Residue replacements in a minibinder against ribosomal protein uS15

A lone tyrosine stands among the arginines and lysines of the site examined here on bacterial uS15, a protein of the small ribosomal subunit. The site also offers aliphatic side chains and an acidic stretch toward the C-terminus. The starting design was a helical minibinder of 94 residues. All structures and binding effects described here were inferred by computation, not observed.

Target sequence: MLDKKKKQQLIQKFKTHANDTGSPEIQIAILTEEIKELTEHLKGHKKDYSSRRGLIRKVSLRKRLLRYLEKENLESFDTIVKRLKIKITKRKEIEDELEPLPTEREETESDKQTTEE

Starting binder sequence: SEEAIELAIKIIKFYREFVDFVLKFLKENGYDESVIEKVKGMRNSKFDPEDYLNLYDVAEKLAEENKGNEDFKKTLQKYMEKLTDLIIKFEMED

A model of the two together, with the target as the first chain:
Amino acid sequence: MLDKKKKQQLIQKFKTHANDTGSPEIQIAILTEEIKELTEHLKGHKKDYSSRRGLIRKVSLRKRLLRYLEKENLESFDTIVKRLKIKITKRKEIEDELEPLPTEREETESDKQTTEE
Amino acid sequence: SEEAIELAIKIIKFYREFVDFVLKFLKENGYDESVIEKVKGMRNSKFDPEDYLNLYDVAEKLAEENKGNEDFKKTLQKYMEKLTDLIIKFEMED
């Protein structure tokens, strides 16, 4: 996925102390770059289903690490999100925008039009 | 961004549609109530990719248990592909 040299650059850039090779910050940085590369790969290889599922795993792991970091060190969380330009959507923002969804699968709203008049 | 929020909402709505399809299949095919209740609980998902992976695992298990039902398997694949496409689009929009 990432070559060894790129990983070392990310480790050096995002380490939180001299011997840091695996902190949440480093893992988030590595995952962010892996997600970027995998997303670009998938633009040209849309039926690579193994890679598609791998992308979702990386996104899930990164979100878990971000959630952990936000709880344990908010200053570091804010810094890493800003440095990596990570999209943060709060559950409250999504819930405020959600309307009650129909629980049934209905076709388009064409049925409503046929009952006019 | 507003576009990211709109896409996240679309993902959740489609995820719920996928869960509802699976629930309908479980009920119509006489699956045990404990299985149905577990899948019902999945409908209350947060916006969390791990929940999508868990739903995919359920879908793949159901496809394996119902190998003779090609229409069901094709429909499950379509749901998984579309949900994954939406997630990829969400990650690509910077």
């Amino acid at each position: 996925m990432l070559d060894k040299k790129k990983k070392q650059q990310l480790i050096q850039k995002f380490k939180t102390h001299a011997n840091d090779t695996g902190s949440p910050e480093i893992q988030i940085a590595i995952l962010t770059e892996e997600i970027k590369e995998l997303t670009e790969h998938l633009k040209g290889h849309k039926k690579d289903y193994s890679s598609r599922r791998g992308l979702i795993r990386k996104v899930s792991l990164r979100k878990r690490l971000l959630r952990y970091l936000e709880k344990e060190n908010l200053e570091s969380f804010d810094t890493i999100v800003k440095r990596l330009k990570i999209k943060i959507t709060k559950r409250k923002e999504i819930e405020d925008e959600l309307e009650p969804l129909p629980t049934e699968r209905e076709e388009t709203e064409s049925d409503k039009q046929t009952t006019e008049e | 961004s507003e576009e990211a929020i709109e896409l996240a909402i679309k993902i959740i709505k489609f995820y719920r549609e996928f869960v509802d399809f699976v629930l309908k299949f479980l009920k119509e095919n006489g699956y045990d109530e404990s299985v149905i209740e577990k899948v019902k609980g999945m409908r209350n998902s947060k916006f969390d990719p791990e929940d999508y992976l868990n739903l995919y695992d359920v879908a793949e298990k159901l496809a394996e248990e119902n190998k003779g039902n090609e229409d069901f398997k094709k429909t499950l694949q379509k749901y998984m592909e579309k949900l994954t496409d939406l997630i990829i689009k969400f990650e690509m929009e910077d």

In the starting model, the binder's fourth helix ran past that tyrosine, Tyr49, and target Arg52, Leu55 and Ile56. Its third helix lay along target Arg53 to Arg64, and its first helix met target Ile94 and Leu98. Acidic binder residues paired with target Arg52, Arg53, Arg62, Arg64 and Arg67. In each round, a script made replacements in the best binder so far, called the current lead.

In round 1, P49I/E50R yielded a binder predicted to grip the target less firmly than the starting design. Binder Ile49 retained the proline's contacts with target Val59 and Ser60 but not Lys63. Binder Glu50 had formed a salt bridge with target Arg64, whereas arginine put a positive charge beside it. Repulsion and the loss of a rigid proline may both have contributed.

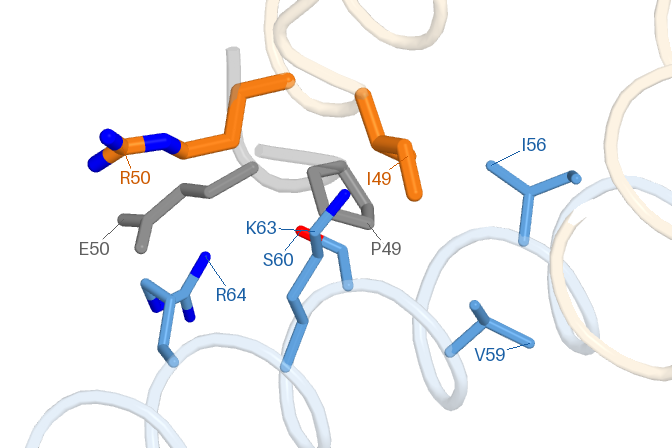
P49I/E50R is shown with old side chains in gray, new ones in orange, and target residues including Val59, Ser60, Lys63 and Arg64 in blue. In every panel, a dashed line is a polar contact in that particular model; the discussion ignores those that don't recur across predictions.

In round 2, predicted binding after E81T/I87K deteriorated sharply. Binder Glu81 had hydrogen-bonded to target Tyr49, and binder Ile87 had rested against target Ile56. The variant could not be placed reliably, so its contacts were unknown, although a charged lysine would plausibly be costly against a nonpolar isoleucine.

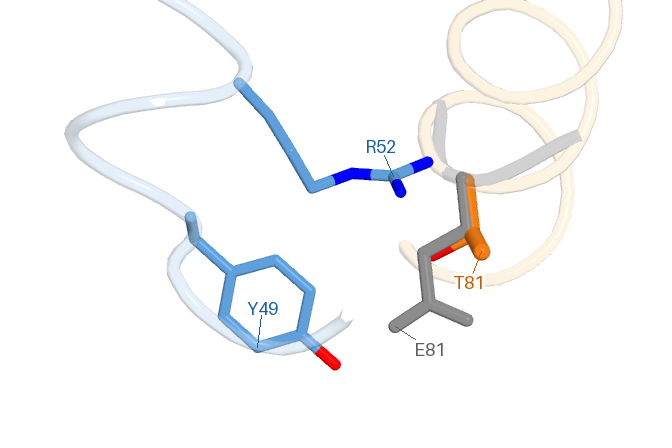
E81T is shown near target Tyr49 and Arg52, with the variant laid onto the earlier design's pose.

In round 3, E50L/E81Y/E93D was a step backward from the current lead in modelled binding. Binder Leu50 gave up the salt bridge to target Arg64, binder Tyr81 lay against target Lys46, Tyr49 and Arg52, and binder Asp93 paired with target Lys87. The whole binder also shifted, which made the loss hard to assign to any one replacement.

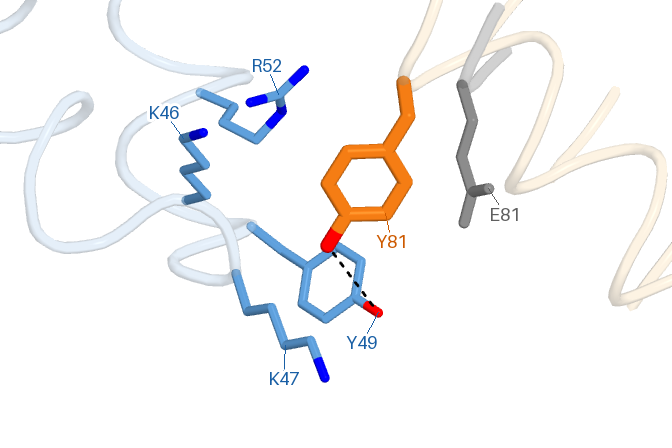
E81Y is shown with target Lys46, Lys47, Tyr49 and Arg52.

Round 4 compared I87V/E93A with the current lead, and the computed outcome was positive for binding. The smaller binder Val87 still touched target Ile56, and binder Ala93 kept the backbone hydrogen bond to target Lys87, an interaction that needs no particular side chain. Elsewhere, binder Glu81 gained a salt bridge to target Lys47. The unchanged local contacts did not explain the gain. Both replacements were carried forward.

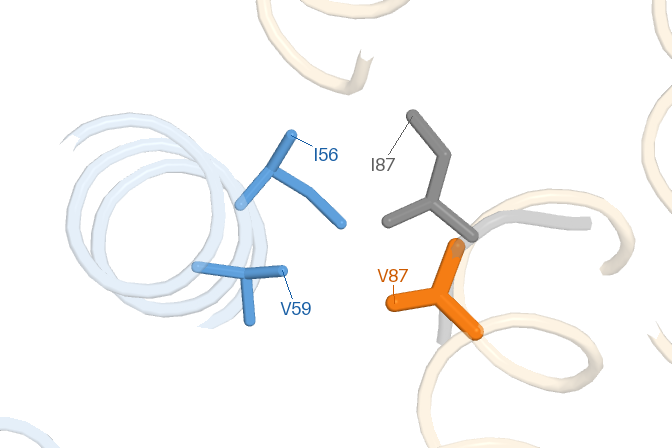
I87V is shown with target Ile56 and Val59.

In the K46I/I88L variant of round 5, the binder's predicted hold on the target was weaker. Binder Ile46 removed a positive charge near target Arg91 and packed against that residue and Ile94. Binder Leu88 reached target Thr39 and Leu42 in addition to Leu55. These changes looked favorable, and apart from binder Ile12 leaving target Ile94, the contacts offered little explanation.

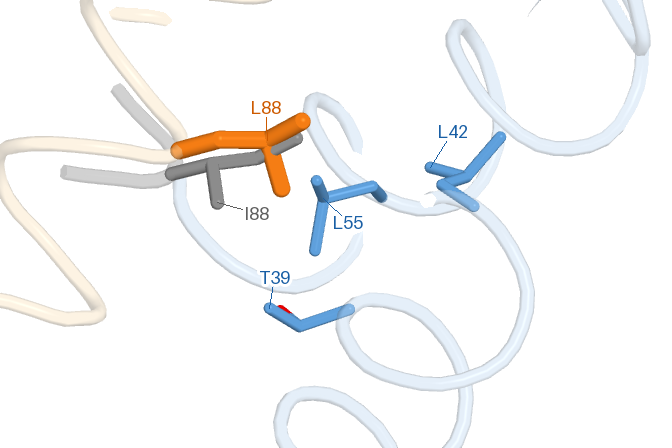
I88L is shown with target Thr39, Leu42 and Leu55.

In round 6, D48E/E60D/A93L yielded a binder expected to grip the target more firmly than the current lead. Binder Glu48 and Asp60 preserved the salt bridges to target Arg67 and Arg53, respectively, while binder Leu93 added packing against target Lys87. Better spacing of the charges or the extra nonpolar contact could have helped. All three replacements were retained.

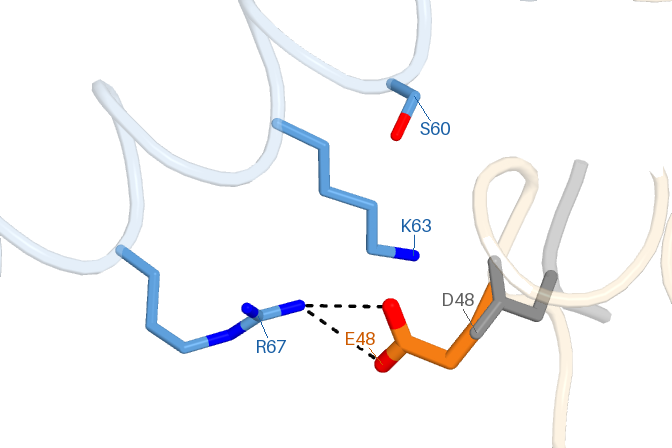
D48E is shown with target Ser60, Lys63 and Arg67.

In round 7, modelled binding after E48Y/D85W deteriorated. Binder Tyr48 leaned on target Lys63 instead of pairing with Arg67, and binder Trp85 found no stable partner where aspartate had paired with target Arg52. Aromatic bulk appeared to be a poor substitute for complementary charge at one or both positions.

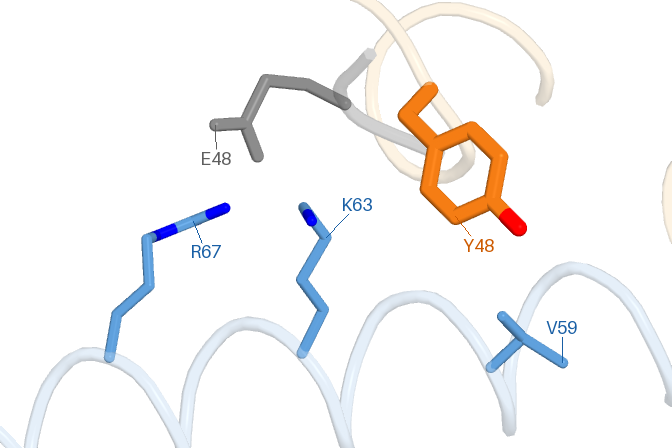
E48Y is shown with target Val59, Lys63 and Arg67.

In round 8, I9L/E50K was a large step backward in predicted binding. Binder Leu9 touched target Glu97 and Leu98 as isoleucine had, but binder Lys50 lost the salt bridge to target Arg64. Together with round 1, this suggested that a positive charge suited this position poorly, although neither round tested it alone.

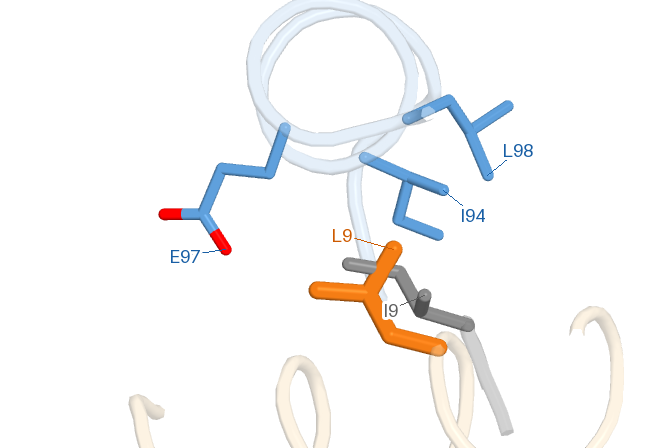
I9L is shown with target Ile94, Glu97 and Leu98.

Round 9 set E50A/Y56F against the current lead, and the computed outcome was about flat for binding. Binder Phe56 lay against target Arg53 as tyrosine had. Binder Ala50 kept the backbone hydrogen bond to target Ser60 but lost the pairing with Arg64. That salt bridge therefore seemed dispensable, at least alongside Y56F. The variant was not adopted.

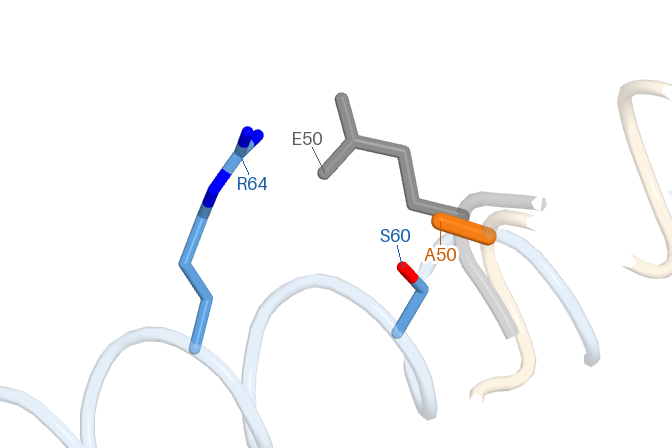
E50A is shown with target Ser60 and Arg64.

In the F47Y/E81F variant of round 10, the binder's modelled hold was essentially unchanged. Binder Tyr47 exchanged a backbone hydrogen bond to target Lys63 for contact with Leu98. Binder Phe81 kept the backbone bond to target Arg52 and spread over Lys46, Tyr49 and Arg52. The added packing brought no net advantage, and the current lead stayed.

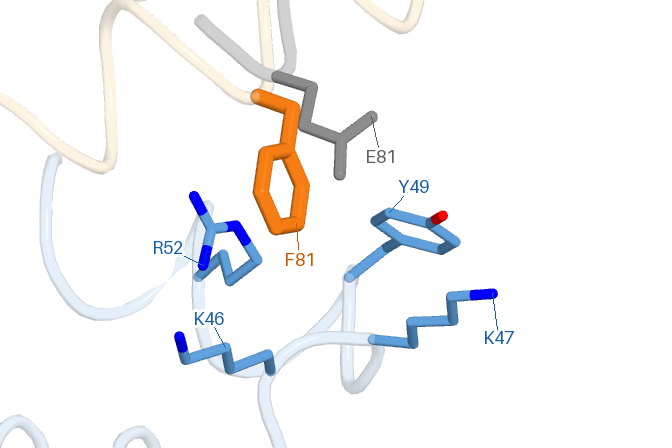
E81F is shown with target Lys46, Lys47, Tyr49 and Arg52.

In round 11, I12L/D57L yielded a binder predicted to grip less firmly than the current lead. Binder Ile12 had only grazed target Ile94, and leucine settled against Leu98 instead. Binder Asp57 had been in marginal contact with target Arg53, whereas leucine had no lasting partner. The contacts explained little, though even a loosely placed acid may attract this basic surface.

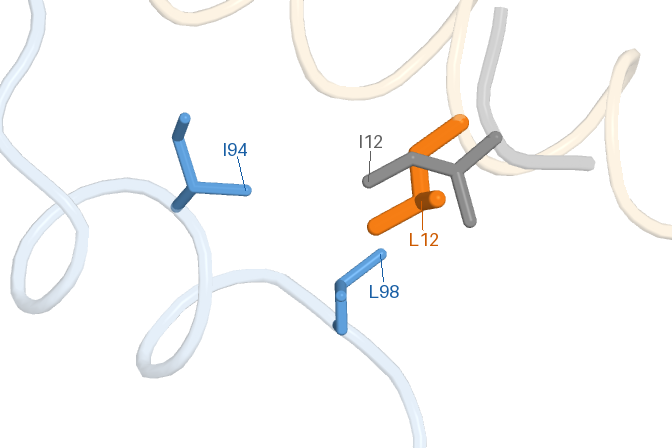
I12L is shown with target Ile94 and Leu98.

In round 12, computed binding after Y56Q/E91L deteriorated greatly. Binder Gln56 still touched target Arg53, though without an aromatic ring. Binder Leu91 contacted target Ile56 and Val59 but lost the glutamate's contact with Ile35 and its salt bridge to Arg62. Binder Glu48 also switched from target Arg67 to Lys63. The missing charge was a likely contributor, but its effect could not be separated from that of the missing ring.

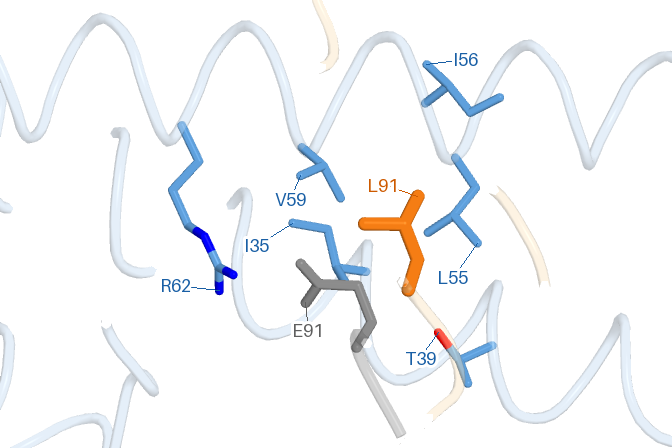
E91L is shown with target residues including Ile35, Ile56, Val59 and Arg62.

In round 13, N44Y/E48W was a step backward in expected binding. Binder Tyr44 reached target Leu101 and Pro102, where asparagine had made no consistent contact. Binder Trp48 lost the salt bridge to target Arg67 and only brushed Lys63. As in round 7, the result was consistent with a preference for an acid at binder position 48.

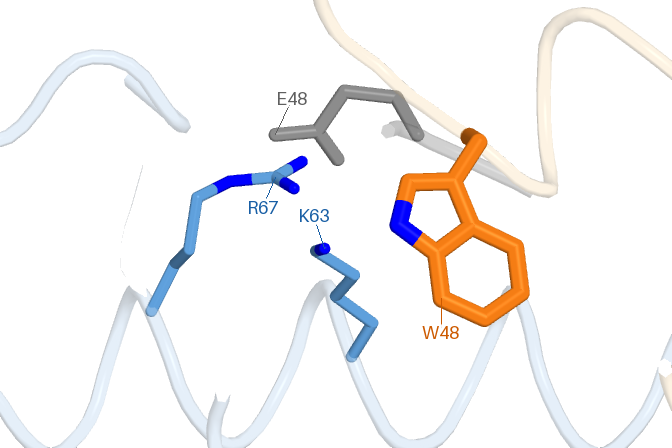
E48W is shown with target Lys63 and Arg67.

Round 14 compared E37K/R43N with the current lead, and the computed outcome was positive for binding. Binder position 37 had no regular contact with the target before or after. Binder Arg43 had skimmed target Pro102, whereas asparagine packed against target Leu101, as binder Arg16 now also did. A closer fit to this target loop may have helped, although an indirect effect of E37K remained possible. Both replacements were carried forward.

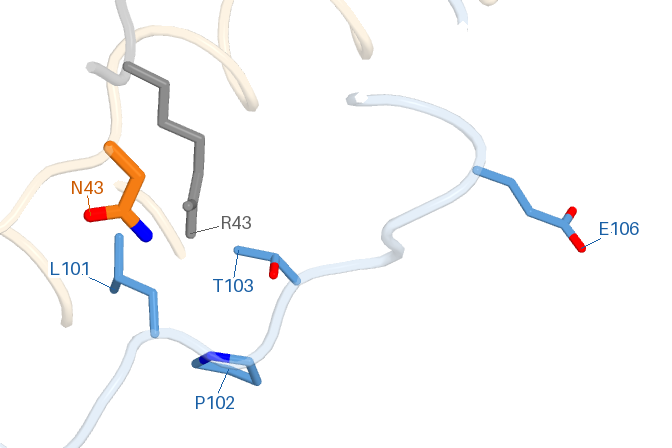
R43N is shown with target Leu101, Pro102, Thr103 and Glu106.

In the N43R/N44R variant of round 15, the binder's predicted hold was weaker. Restoring binder Arg43 loosened that position's contact with target Leu101, which binder Arg44 took over. Binder Arg16 lost its hydrogen bond to the backbone of target Glu99, and binder Ile9 left target Ile94. The long, positive side chains may have disturbed the seating of the first helix.

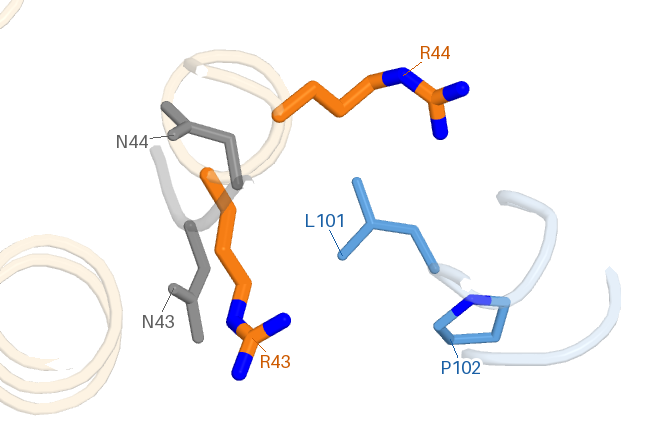
N43R/N44R is shown with target Leu101 and Pro102.

In round 16, I5K/N44R yielded a binder modelled to grip far less firmly than the current lead. Binder Ile5 had rested on target Glu93, whereas lysine hydrogen-bonded to that residue's backbone, touched target Ile94 and paired with Glu97. Binder Arg44, like asparagine, hardly reached target Leu101. Binder Ala8, Pro49 and Phe90 lost their packing on target Ile94, Val59 and Thr89, respectively, which may have outweighed the new polar bonds.

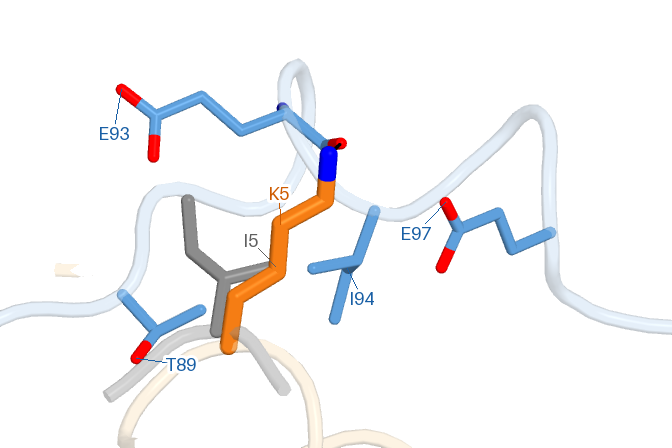
I5K is shown with target Thr89, Glu93, Ile94 and Glu97.

In round 17, I5K/N44R/F90Y was a large step backward in predicted binding. Binder Tyr90 kept the phenylalanine's contacts with target Lys87 and Thr89 and added hydrogen bonding to the latter. Binder Lys5 lay against target Ile94, which binder Ala8 again left, and binder Arg44 grazed target Glu104. The added hydroxyl did not rescue the pair tried in round 16.

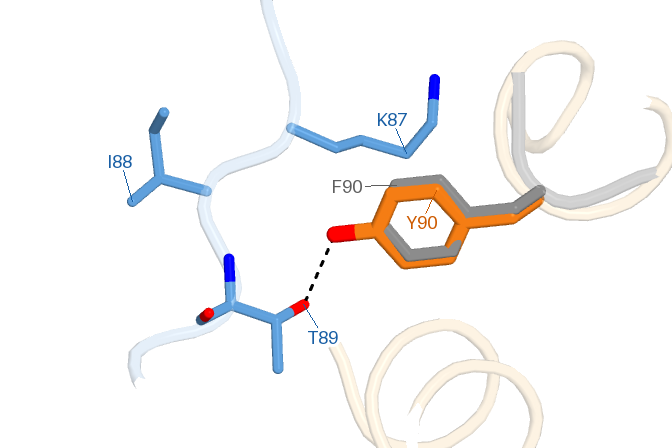
F90Y is shown with target Lys87, Ile88 and Thr89.

In round 18, modelled binding after F47Y/E81I remained comparable, and the current lead was kept. Binder position 47 made only glancing contacts with either ring. Binder Ile81 lost the hydrogen bond to target Tyr49 but still packed against it and kept the backbone bond to target Arg52. As in round 10, the carboxylate appeared unnecessary, which pointed toward I87K as the likelier problem in round 2.

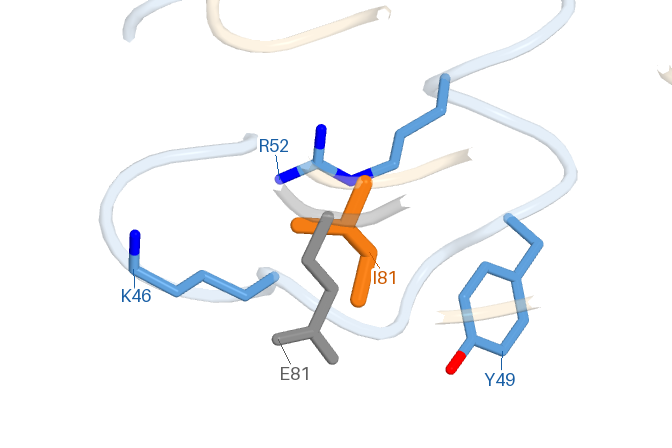
E81I is shown with target Lys46, Tyr49 and Arg52.

Round 19 set A4V/F47Q against the current lead, and the computed outcome was roughly flat for binding. Binder Val4 made fuller contact with target Lys87 than alanine had. Binder Gln47 was as peripheral as phenylalanine, only brushing target Arg91 and Leu101, which suggested a tolerant position. Neither replacement was kept.

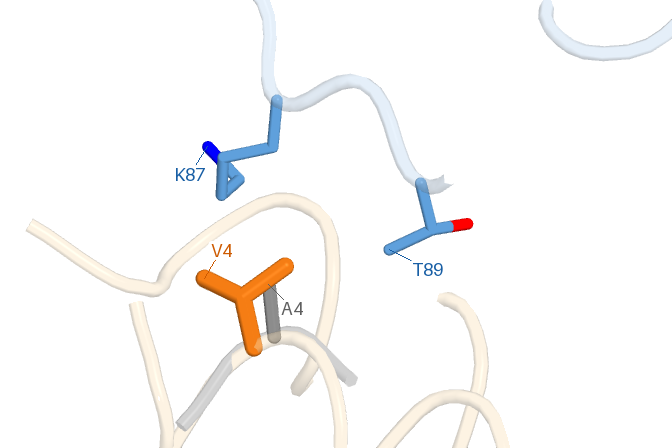
A4V is shown with target Lys87 and Thr89.

The best design overall came from round 14 and carried E37K/R43N/D48E/E60D/I87V/E93L relative to the start. Its predicted binding was far better than that of the starting design, and its interface was modelled with confidence.

Final binder sequence: SEEAIELAIKIIKFYREFVDFVLKFLKENGYDESVIKKVKGMNNSKFEPEDYLNLYDVADKLAEENKGNEDFKKTLQKYMEKLTDLVIKFEMLD

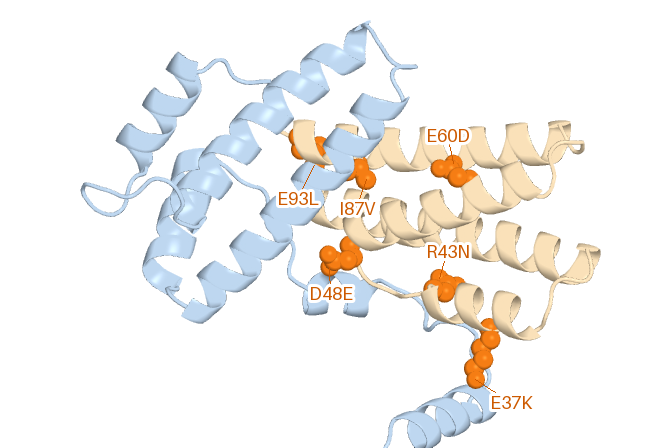
The whole final complex is shown with the target in pale blue, the binder in pale orange, and side chains that differ from the start as orange spheres.

Taken together, the predictions favored acids facing the target's arginines. Binder Glu48 paired with target Arg67, binder Asp57 and Asp60 with target Arg53, binder Asp85 with target Arg52, and binder Glu91 with target Arg62. Between these charges they favored nonpolar packing, with binder Pro49, Leu53, Val87 and Ile88 covering target Leu55, Ile56 and Val59. Binder Ile5, Ala8, Ile9 and Ile12 formed a second nonpolar patch around target Ile94 and Leu98. At the edges, the preferred design placed a neutral Asn43 against target Leu101 and a leucine at position 93 against target Lys87.

Binder position 47 tolerated tyrosine or glutamine, position 50 alanine, position 56 phenylalanine, and position 81 phenylalanine or isoleucine. The predictions disfavored variants with a positive charge at binder position 5, 44, 50 or 87, and those with a hydrophobic or aromatic residue in place of the acid at position 48, 57, 85 or 91. Because replacements always came in combinations, these preferences remained inferences. In general, the predictions favored modest changes that preserved existing charge pairs and packing over changes that gained new contacts at their expense.